Q: The target is an endolysin from Caudoviricetes, possibly a single domain of it: MAQVKGLTTAQVIAAARAGREGVSKSYNIQTYAVDDFRARYGYSGAPVGRMPESWARIFRERYGLGKVSQVLISFQTAIAWKDADYGWVMPNVTYSIITTTKHQGPARGGWNNPGLGDIVSPAMPWDATLDDARRVLSGELIFTRAGKWGNGKWNGTRPGPNYIPEGA

The starting design is a 63-residue minibinder: MKKLSLKELVDLFMYGGAAALEYLKEFDREYGPDFTFNIDDIDDYEDMFKIIRKMERVLKKHQ

Modelled complex:
């Protein structure tokens, strides 16, 4: 019998890759097939959590269109989702130290750990329009890190998405 | 290294991602005998806030 609760982070990510449900011991990382998530937690909304508004808008659209089959949730935020058109999408967004180092990192994978497998990890600013967000997902529009924010420097202000369009 | 207020530390850890980890490593190097940490011990927000408060106490001690 496959275990659903009490999993390690790596096991939750492996469950996500396999399209199965999984919940970590502390409940701080979870994965669900979207049909099961809705049955369990209601239809009231997509798990946008702490997504920047630009990402929340496009994720809600994909979720509402039935294009999202699986979500990987860090606390209340779908930090990655399986999209019918794009595969695993893991937005290039900076979250808390916990989400970034303990959940996004392992989900990205590496030499000895497949993570979610092949992912797309596009970036966009927090104020990107929905039309721009659609073009980011399709690959028609590419943002890269801008200036000093992209160099990992912390300036003591609340960071947002710190990307700008290429050639801007 | 830049000495951050409590509010700035909270913002860094809540929204700074890997930058928070880099600051924490630099903090450990700067204040070594008075401060230690293990990233594997930070599993929820309560753990995170305990470390932030510890950092605040160390900063006040070295003013």

Where do they meet?

A: All structures and binding effects here are computed, not measured. The site includes the target's helix from Ile97 to Lys102 and loop residues such as Asn28, Arg50, Phe75, Tyr95, Ser96 and Trp154. The binder's first helix forms backbone hydrogen bonds with target residues Ser96 and Ile97, and its other helices pack around Ile97. Each step alters the baseline, the best design so far.

Q: Is the binder with Tyr15→Trp and Ile42→Leu worth pursuing?

A: Yes, it is predicted to bind better and becomes the baseline. In the first helix, Tyr15 packs against the target's Arg50; the larger tryptophan also reaches Tyr95 and Trp126. Loop residue 42 keeps its contacts with target Ile98 and Lys102 and adds Ile97, which binder Ile39 stops touching. Broader nonpolar packing probably helps, though neither replacement is isolated.

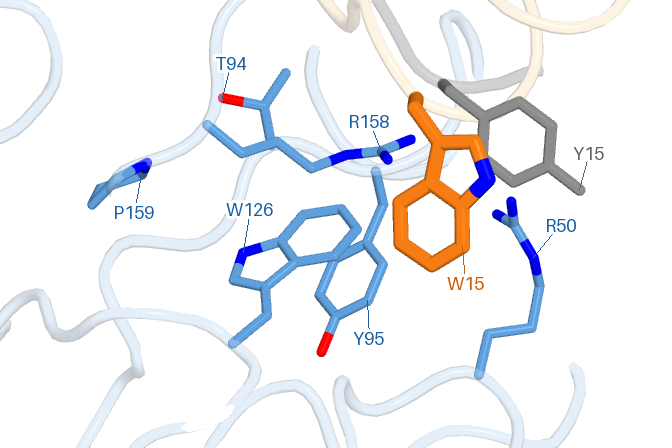
Tyr15→Trp near target Arg50, Tyr95 and Trp126, with the old side chain gray, the new one orange and target residues blue. In every panel, a dashed line is a polar contact in that particular model; some don't hold up in repeat predictions, and the text doesn't count them.

Q: Does Leu9→Lys with Ala19→Asp bind more tightly or more loosely than the baseline?

A: Far more loosely in the prediction, with no reliable pose. Neither Leu9 in the first helix nor Ala19 in the second has a steady target contact, so the contacts don't explain this.

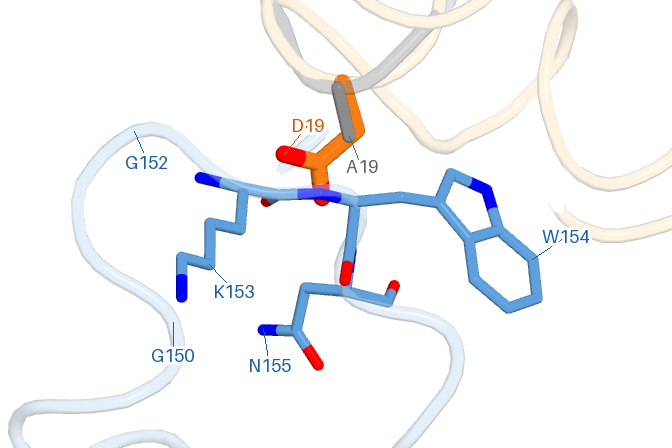
Ala19→Asp laid onto the baseline pose, near target Lys153 and Trp154.

Q: If we make Leu12→His and Met48→Lys, do we lose affinity?

A: Yes, predicted affinity falls sharply, and the binder's placement becomes uncertain. Leu12 has no steady contact in this baseline, but Met48, in the third helix, packs against target Ile97. A charge probably suits that greasy spot poorly.

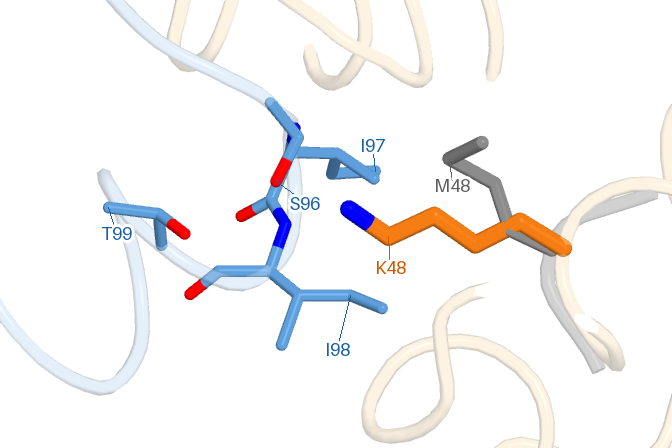
Met48→Lys overlaid on the baseline pose, near target Ile97 and Ile98.

Q: Is Ala19→Phe with Glu22→Asn worth pursuing?

A: No, modelled binding is far worse, without a convincing pose. Neither second-helix residue touches the target steadily beforehand, leaving the cause unclear.

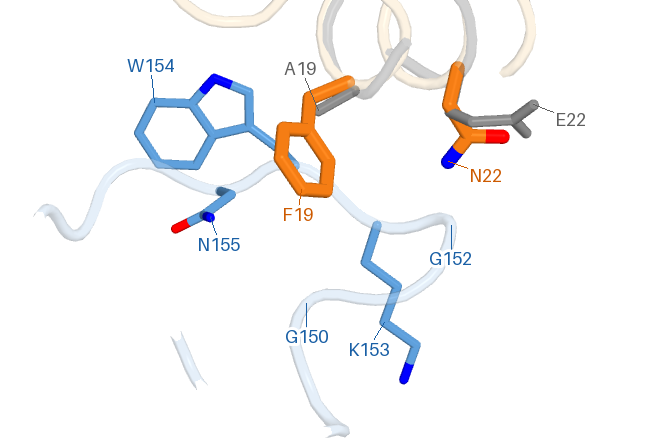
Ala19→Phe and Glu22→Asn laid onto the baseline pose, near target Lys153, Trp154 and Asn155.

Q: Do Ile39→Phe and Asp43→Leu tighten or loosen binding?

A: They are expected to loosen it greatly, and no dependable pose emerges. Both loop residues make backbone hydrogen bonds, Ile39 to target Lys102 and Asp43 to target Asn28. Asp43 also forms a salt bridge with Lys102, which leucine cannot, a plausible part of the loss.

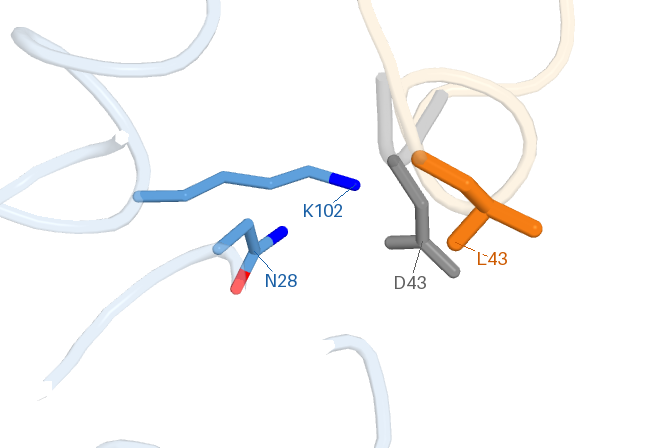
Asp43→Leu overlaid on the baseline pose, near target Asn28 and Lys102.

Q: Do we lose affinity with Ala19→Val and Ala20→Lys?

A: Yes, computed affinity drops steeply, with no settled pose. Ala19 lacks steady contacts, but its helix neighbor Ala20 rests against target Ile97, where a long, charged lysine may not fit.

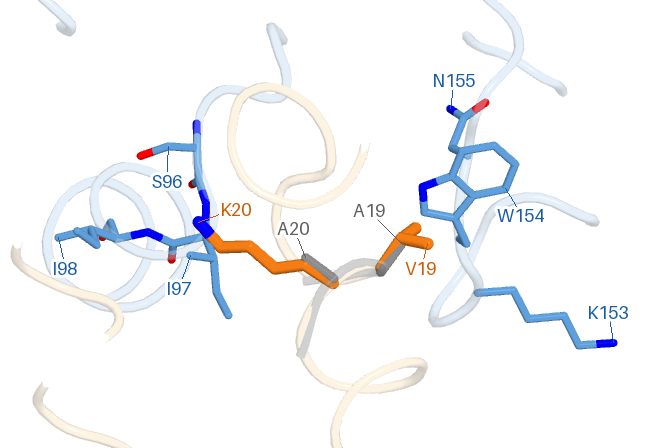
Ala19→Val and Ala20→Lys laid onto the baseline pose, near target Ile97 and Trp154.

Q: Is the combination of Asp11→Phe, Leu42→Val and Asp43→Arg worth pursuing?

A: No, it is predicted to bind far worse and cannot be placed reliably. Asp11 has no steady contact. The shorter valine may miss Leu42's packing against target Ile97 and Ile98, while arginine would face Lys102 with a like charge. Any of the three could contribute.

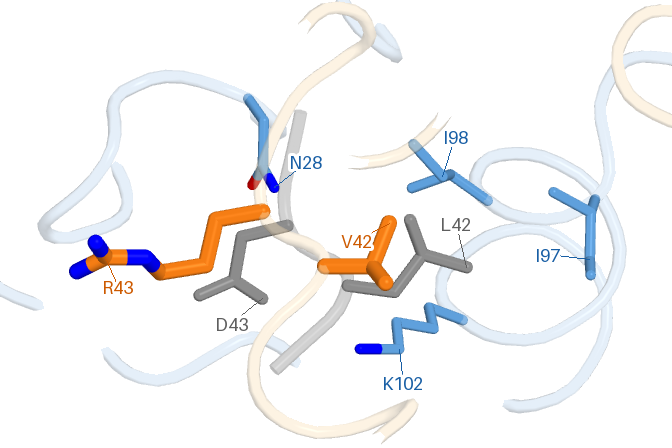
Asp43→Arg and Leu42→Val overlaid on the baseline pose, near target Asn28, Ile97, Ile98 and Lys102.

Q: Does Trp15→His with Asp44→Glu bind more tightly or more loosely?

A: Much more loosely in the model, and the pose is uncertain. Histidine offers less surface than Trp15 spreads across target Arg50, Tyr95 and Trp126. That seems the likelier cause, since loop residue Asp44 only grazes target Phe75 and Ile98.

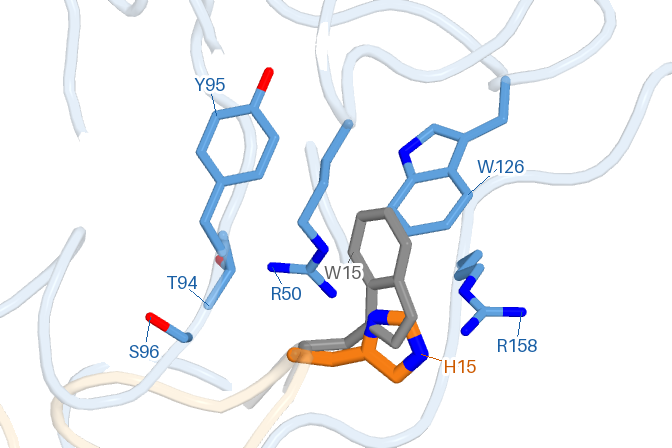
Trp15→His laid onto the baseline pose, near target Arg50, Tyr95 and Trp126.

Q: If we make Met14→Trp and Ala19→Met, does affinity suffer?

A: Yes, expected affinity falls heavily, with no trustworthy pose. Met14, in the first helix, packs against target Arg50, and its backbone hydrogen-bonds to Arg50 and Ser96. A rigid ring might disturb that close approach. Ala19 has no steady contact to lose.

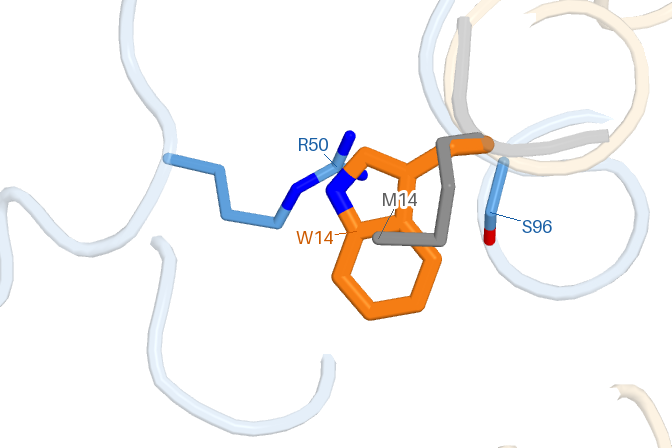
Met14→Trp overlaid on the baseline pose, near target Arg50 and Ser96.

Q: Is Met14→Ser with Ile39→Val worth pursuing?

A: No, predicted binding is far weaker, without a credible pose. The old hydrogen bonds, from Met14 to target Arg50 and Ser96 and from Ile39 to Lys102, use backbone atoms that remain. The smaller side chains may give up packing that holds those atoms in position.

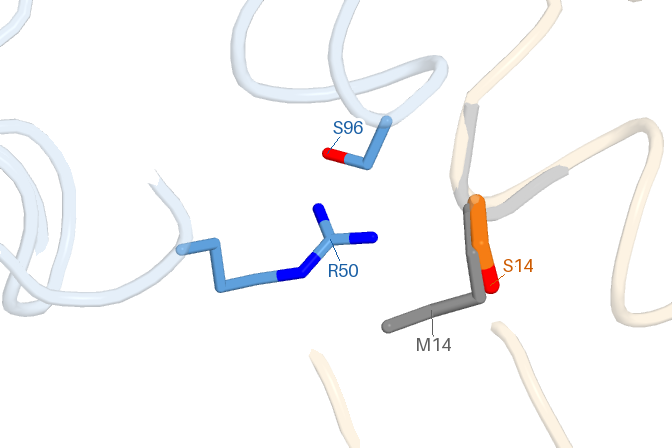
Met14→Ser laid onto the baseline pose, near target Arg50 and Ser96.

Q: Do Leu42→Phe and Tyr45→Gln make binding tighter or looser?

A: Far looser, as computed, and no firm pose is found. Tyr45, in the third helix, packs against target Phe75, Ser96 and Ile98, and glutamine lacks its ring. Phenylalanine may also fit target Ile97 and Ile98 less well than Leu42 does.

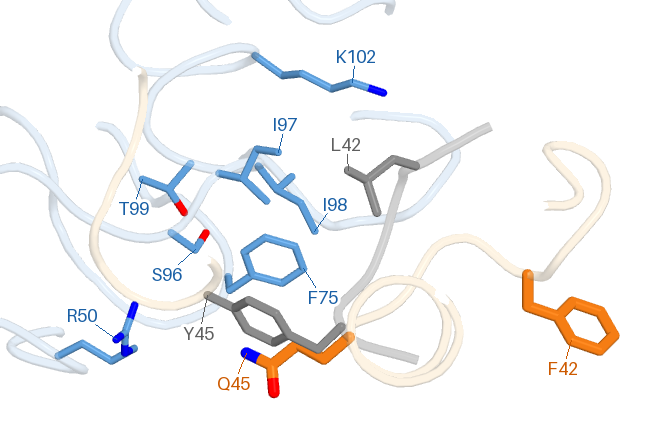
Tyr45→Gln and Leu42→Phe overlaid on the baseline pose, near target Phe75, Ile97 and Ile98.

Q: Do we lose affinity with Ala18→Gly, Asp40→Asn and Asp44→Ser?

A: No, predicted affinity rises, and all three enter the baseline. Before and after, residue 18 only brushes target Thr100 and Thr101, residue 40 Lys102, and residue 44 Phe75 and Ile98. Binder Tyr45 even stops packing against Ser96 and Ile98, so the contacts don't account for the gain.

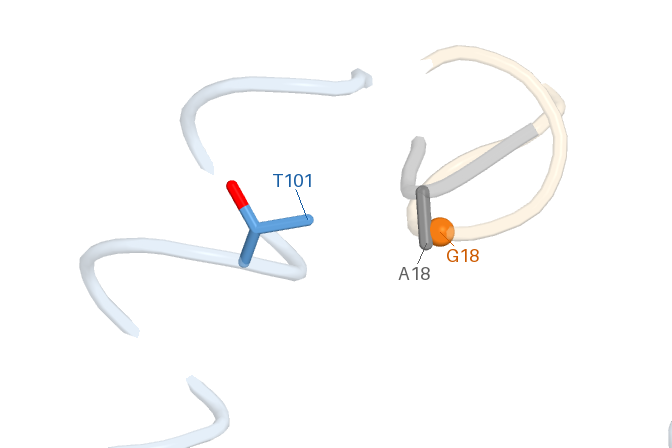
Ala18→Gly near target Thr101.

Q: Is the variant with Leu9→Lys, Ala19→Asp and Lys60→Glu worth pursuing?

A: Not for binding; it is predicted to be about unchanged, so the baseline stays. Positions 9 and 60 have no steady target contact either way. Ala19 grazes target Ala168, whereas the aspartate grazes Trp149. The first two replacements fared far worse earlier, so their effect apparently depends on the surrounding sequence.

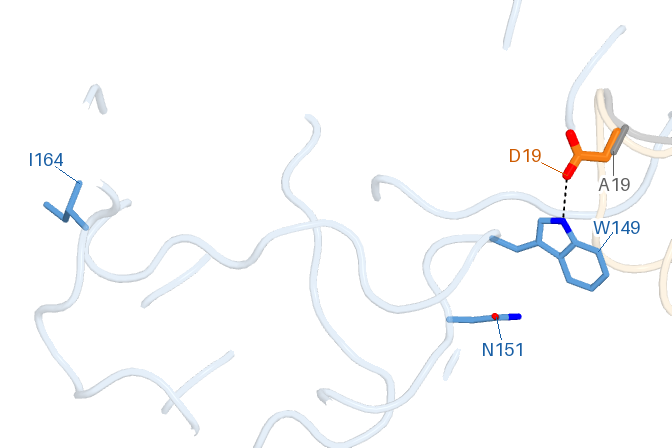
Ala19→Asp near target Trp149, Asn151 and Ile164.

Q: Does Ala19→Asp with Arg29→Glu bind more tightly or more loosely?

A: More tightly in the prediction, and both carry forward. Asp19 now packs against target Trp149 and hydrogen-bonds to its backbone, which alanine's side chain cannot do. Position 29, further along the second helix, has no steady contact before or after. The new bond plausibly helps, but Asp19 brings no gain with its other partners, so it cannot take sole credit.

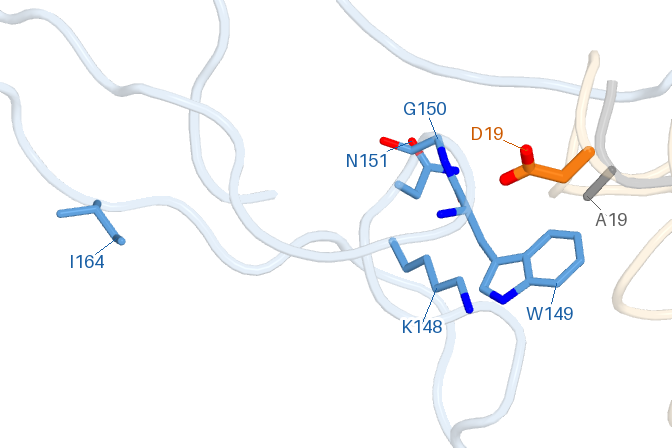
Ala19→Asp near target Lys148, Trp149 and Gly150.

Q: If we make Leu12→Ser and Tyr45→Leu, do we lose affinity?

A: Yes, modelled affinity falls sharply, leaving no reliable pose. In this baseline Leu12 packs against target Trp149 and Trp154, and Tyr45 against Phe75. Small, polar serine probably covers the tryptophans poorly, and leucine cannot offer Phe75 an aromatic partner.

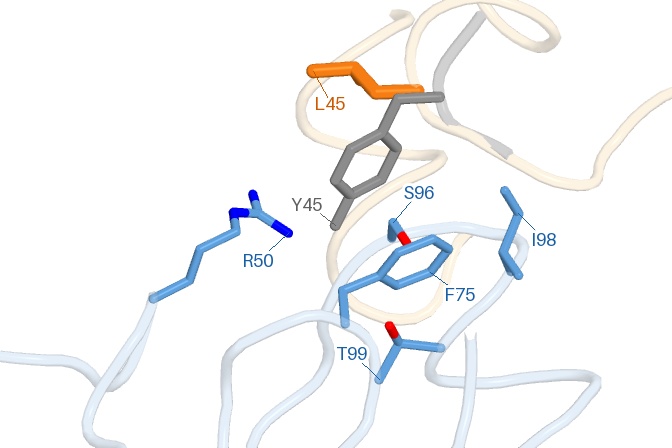
Tyr45→Leu laid onto the baseline pose, near target Phe75 and Ile98.

Q: Is Met14→His with Ser44→Phe worth pursuing?

A: No, it is expected to bind far worse, with its placement uncertain. Like tryptophan and serine, histidine may support residue 14's backbone bonds to target Arg50 and Ser96 less well than methionine does. Alternatively, phenylalanine may crowd target Phe75 and Ile98, which Ser44 only brushes.

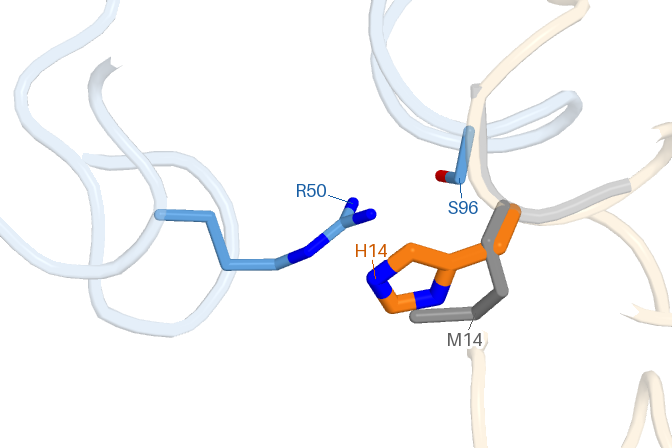
Met14→His overlaid on the baseline pose, near target Arg50 and Ser96.

Q: Do Leu21→Gln and Ser44→Phe tighten or loosen binding?

A: They loosen predicted binding greatly, and no convincing pose remains. Leu21, in the second helix, packs against target Ile97 and Thr101, where a polar amide is probably unwelcome. Ser44→Phe is shared with the previous step, however, and could explain both losses.

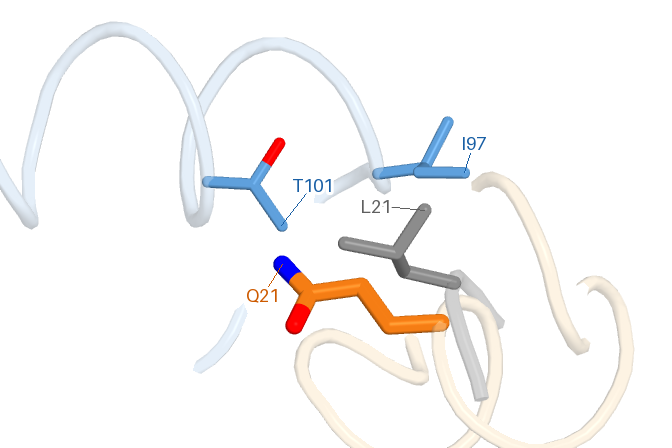
Leu21→Gln laid onto the baseline pose, near target Ile97 and Thr101.

Q: Which design is best overall?

A: The one carrying Tyr15→Trp, Ala18→Gly, Ala19→Asp, Arg29→Glu, Asp40→Asn, Ile42→Leu and Asp44→Ser. It is predicted to bind far better than the start, with a confidently modelled interface. Its sequence is: MKKLSLKELVDLFMWGGGDALEYLKEFDEEYGPDFTFNINDLDSYEDMFKIIRKMERVLKKHQ

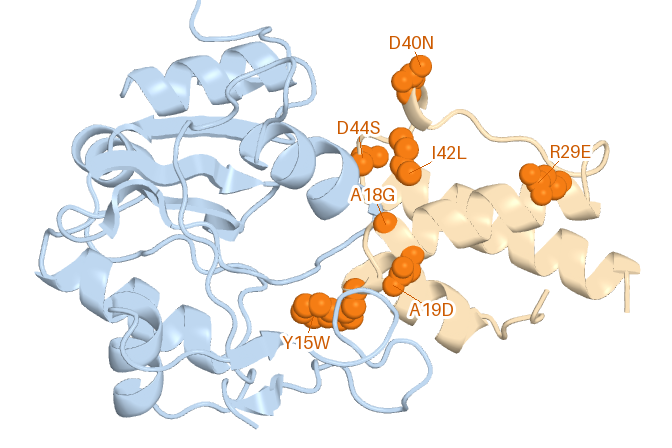
The whole final complex, with the target pale blue, the binder pale orange and side chains that differ from the start as orange spheres.

Q: What does this target want from a binder?

A: The predictions favor nonpolar cover for target Ile97, from binder Phe13, Ala20, Leu21, Leu42 and Met48, and backbone hydrogen bonds from binder residues 13, 14, 16 and 17 to the target's Tyr95–Ile97 stretch. They favor methionine at 14, tryptophan at 15 against Arg50, Tyr95 and Trp126, leucine at 12 against Trp149 and Trp154, and tyrosine at 45 beside Phe75. Aspartate suits 43, opposite Lys102, and in some sequences 19, beside Trp149.

They disfavor polar or charged side chains around Ile97, smaller ones at 15, loss of the acid at 43 or the ring at 45, and phenylalanine at 44. Because replacements always come in groups, these preferences are inferences.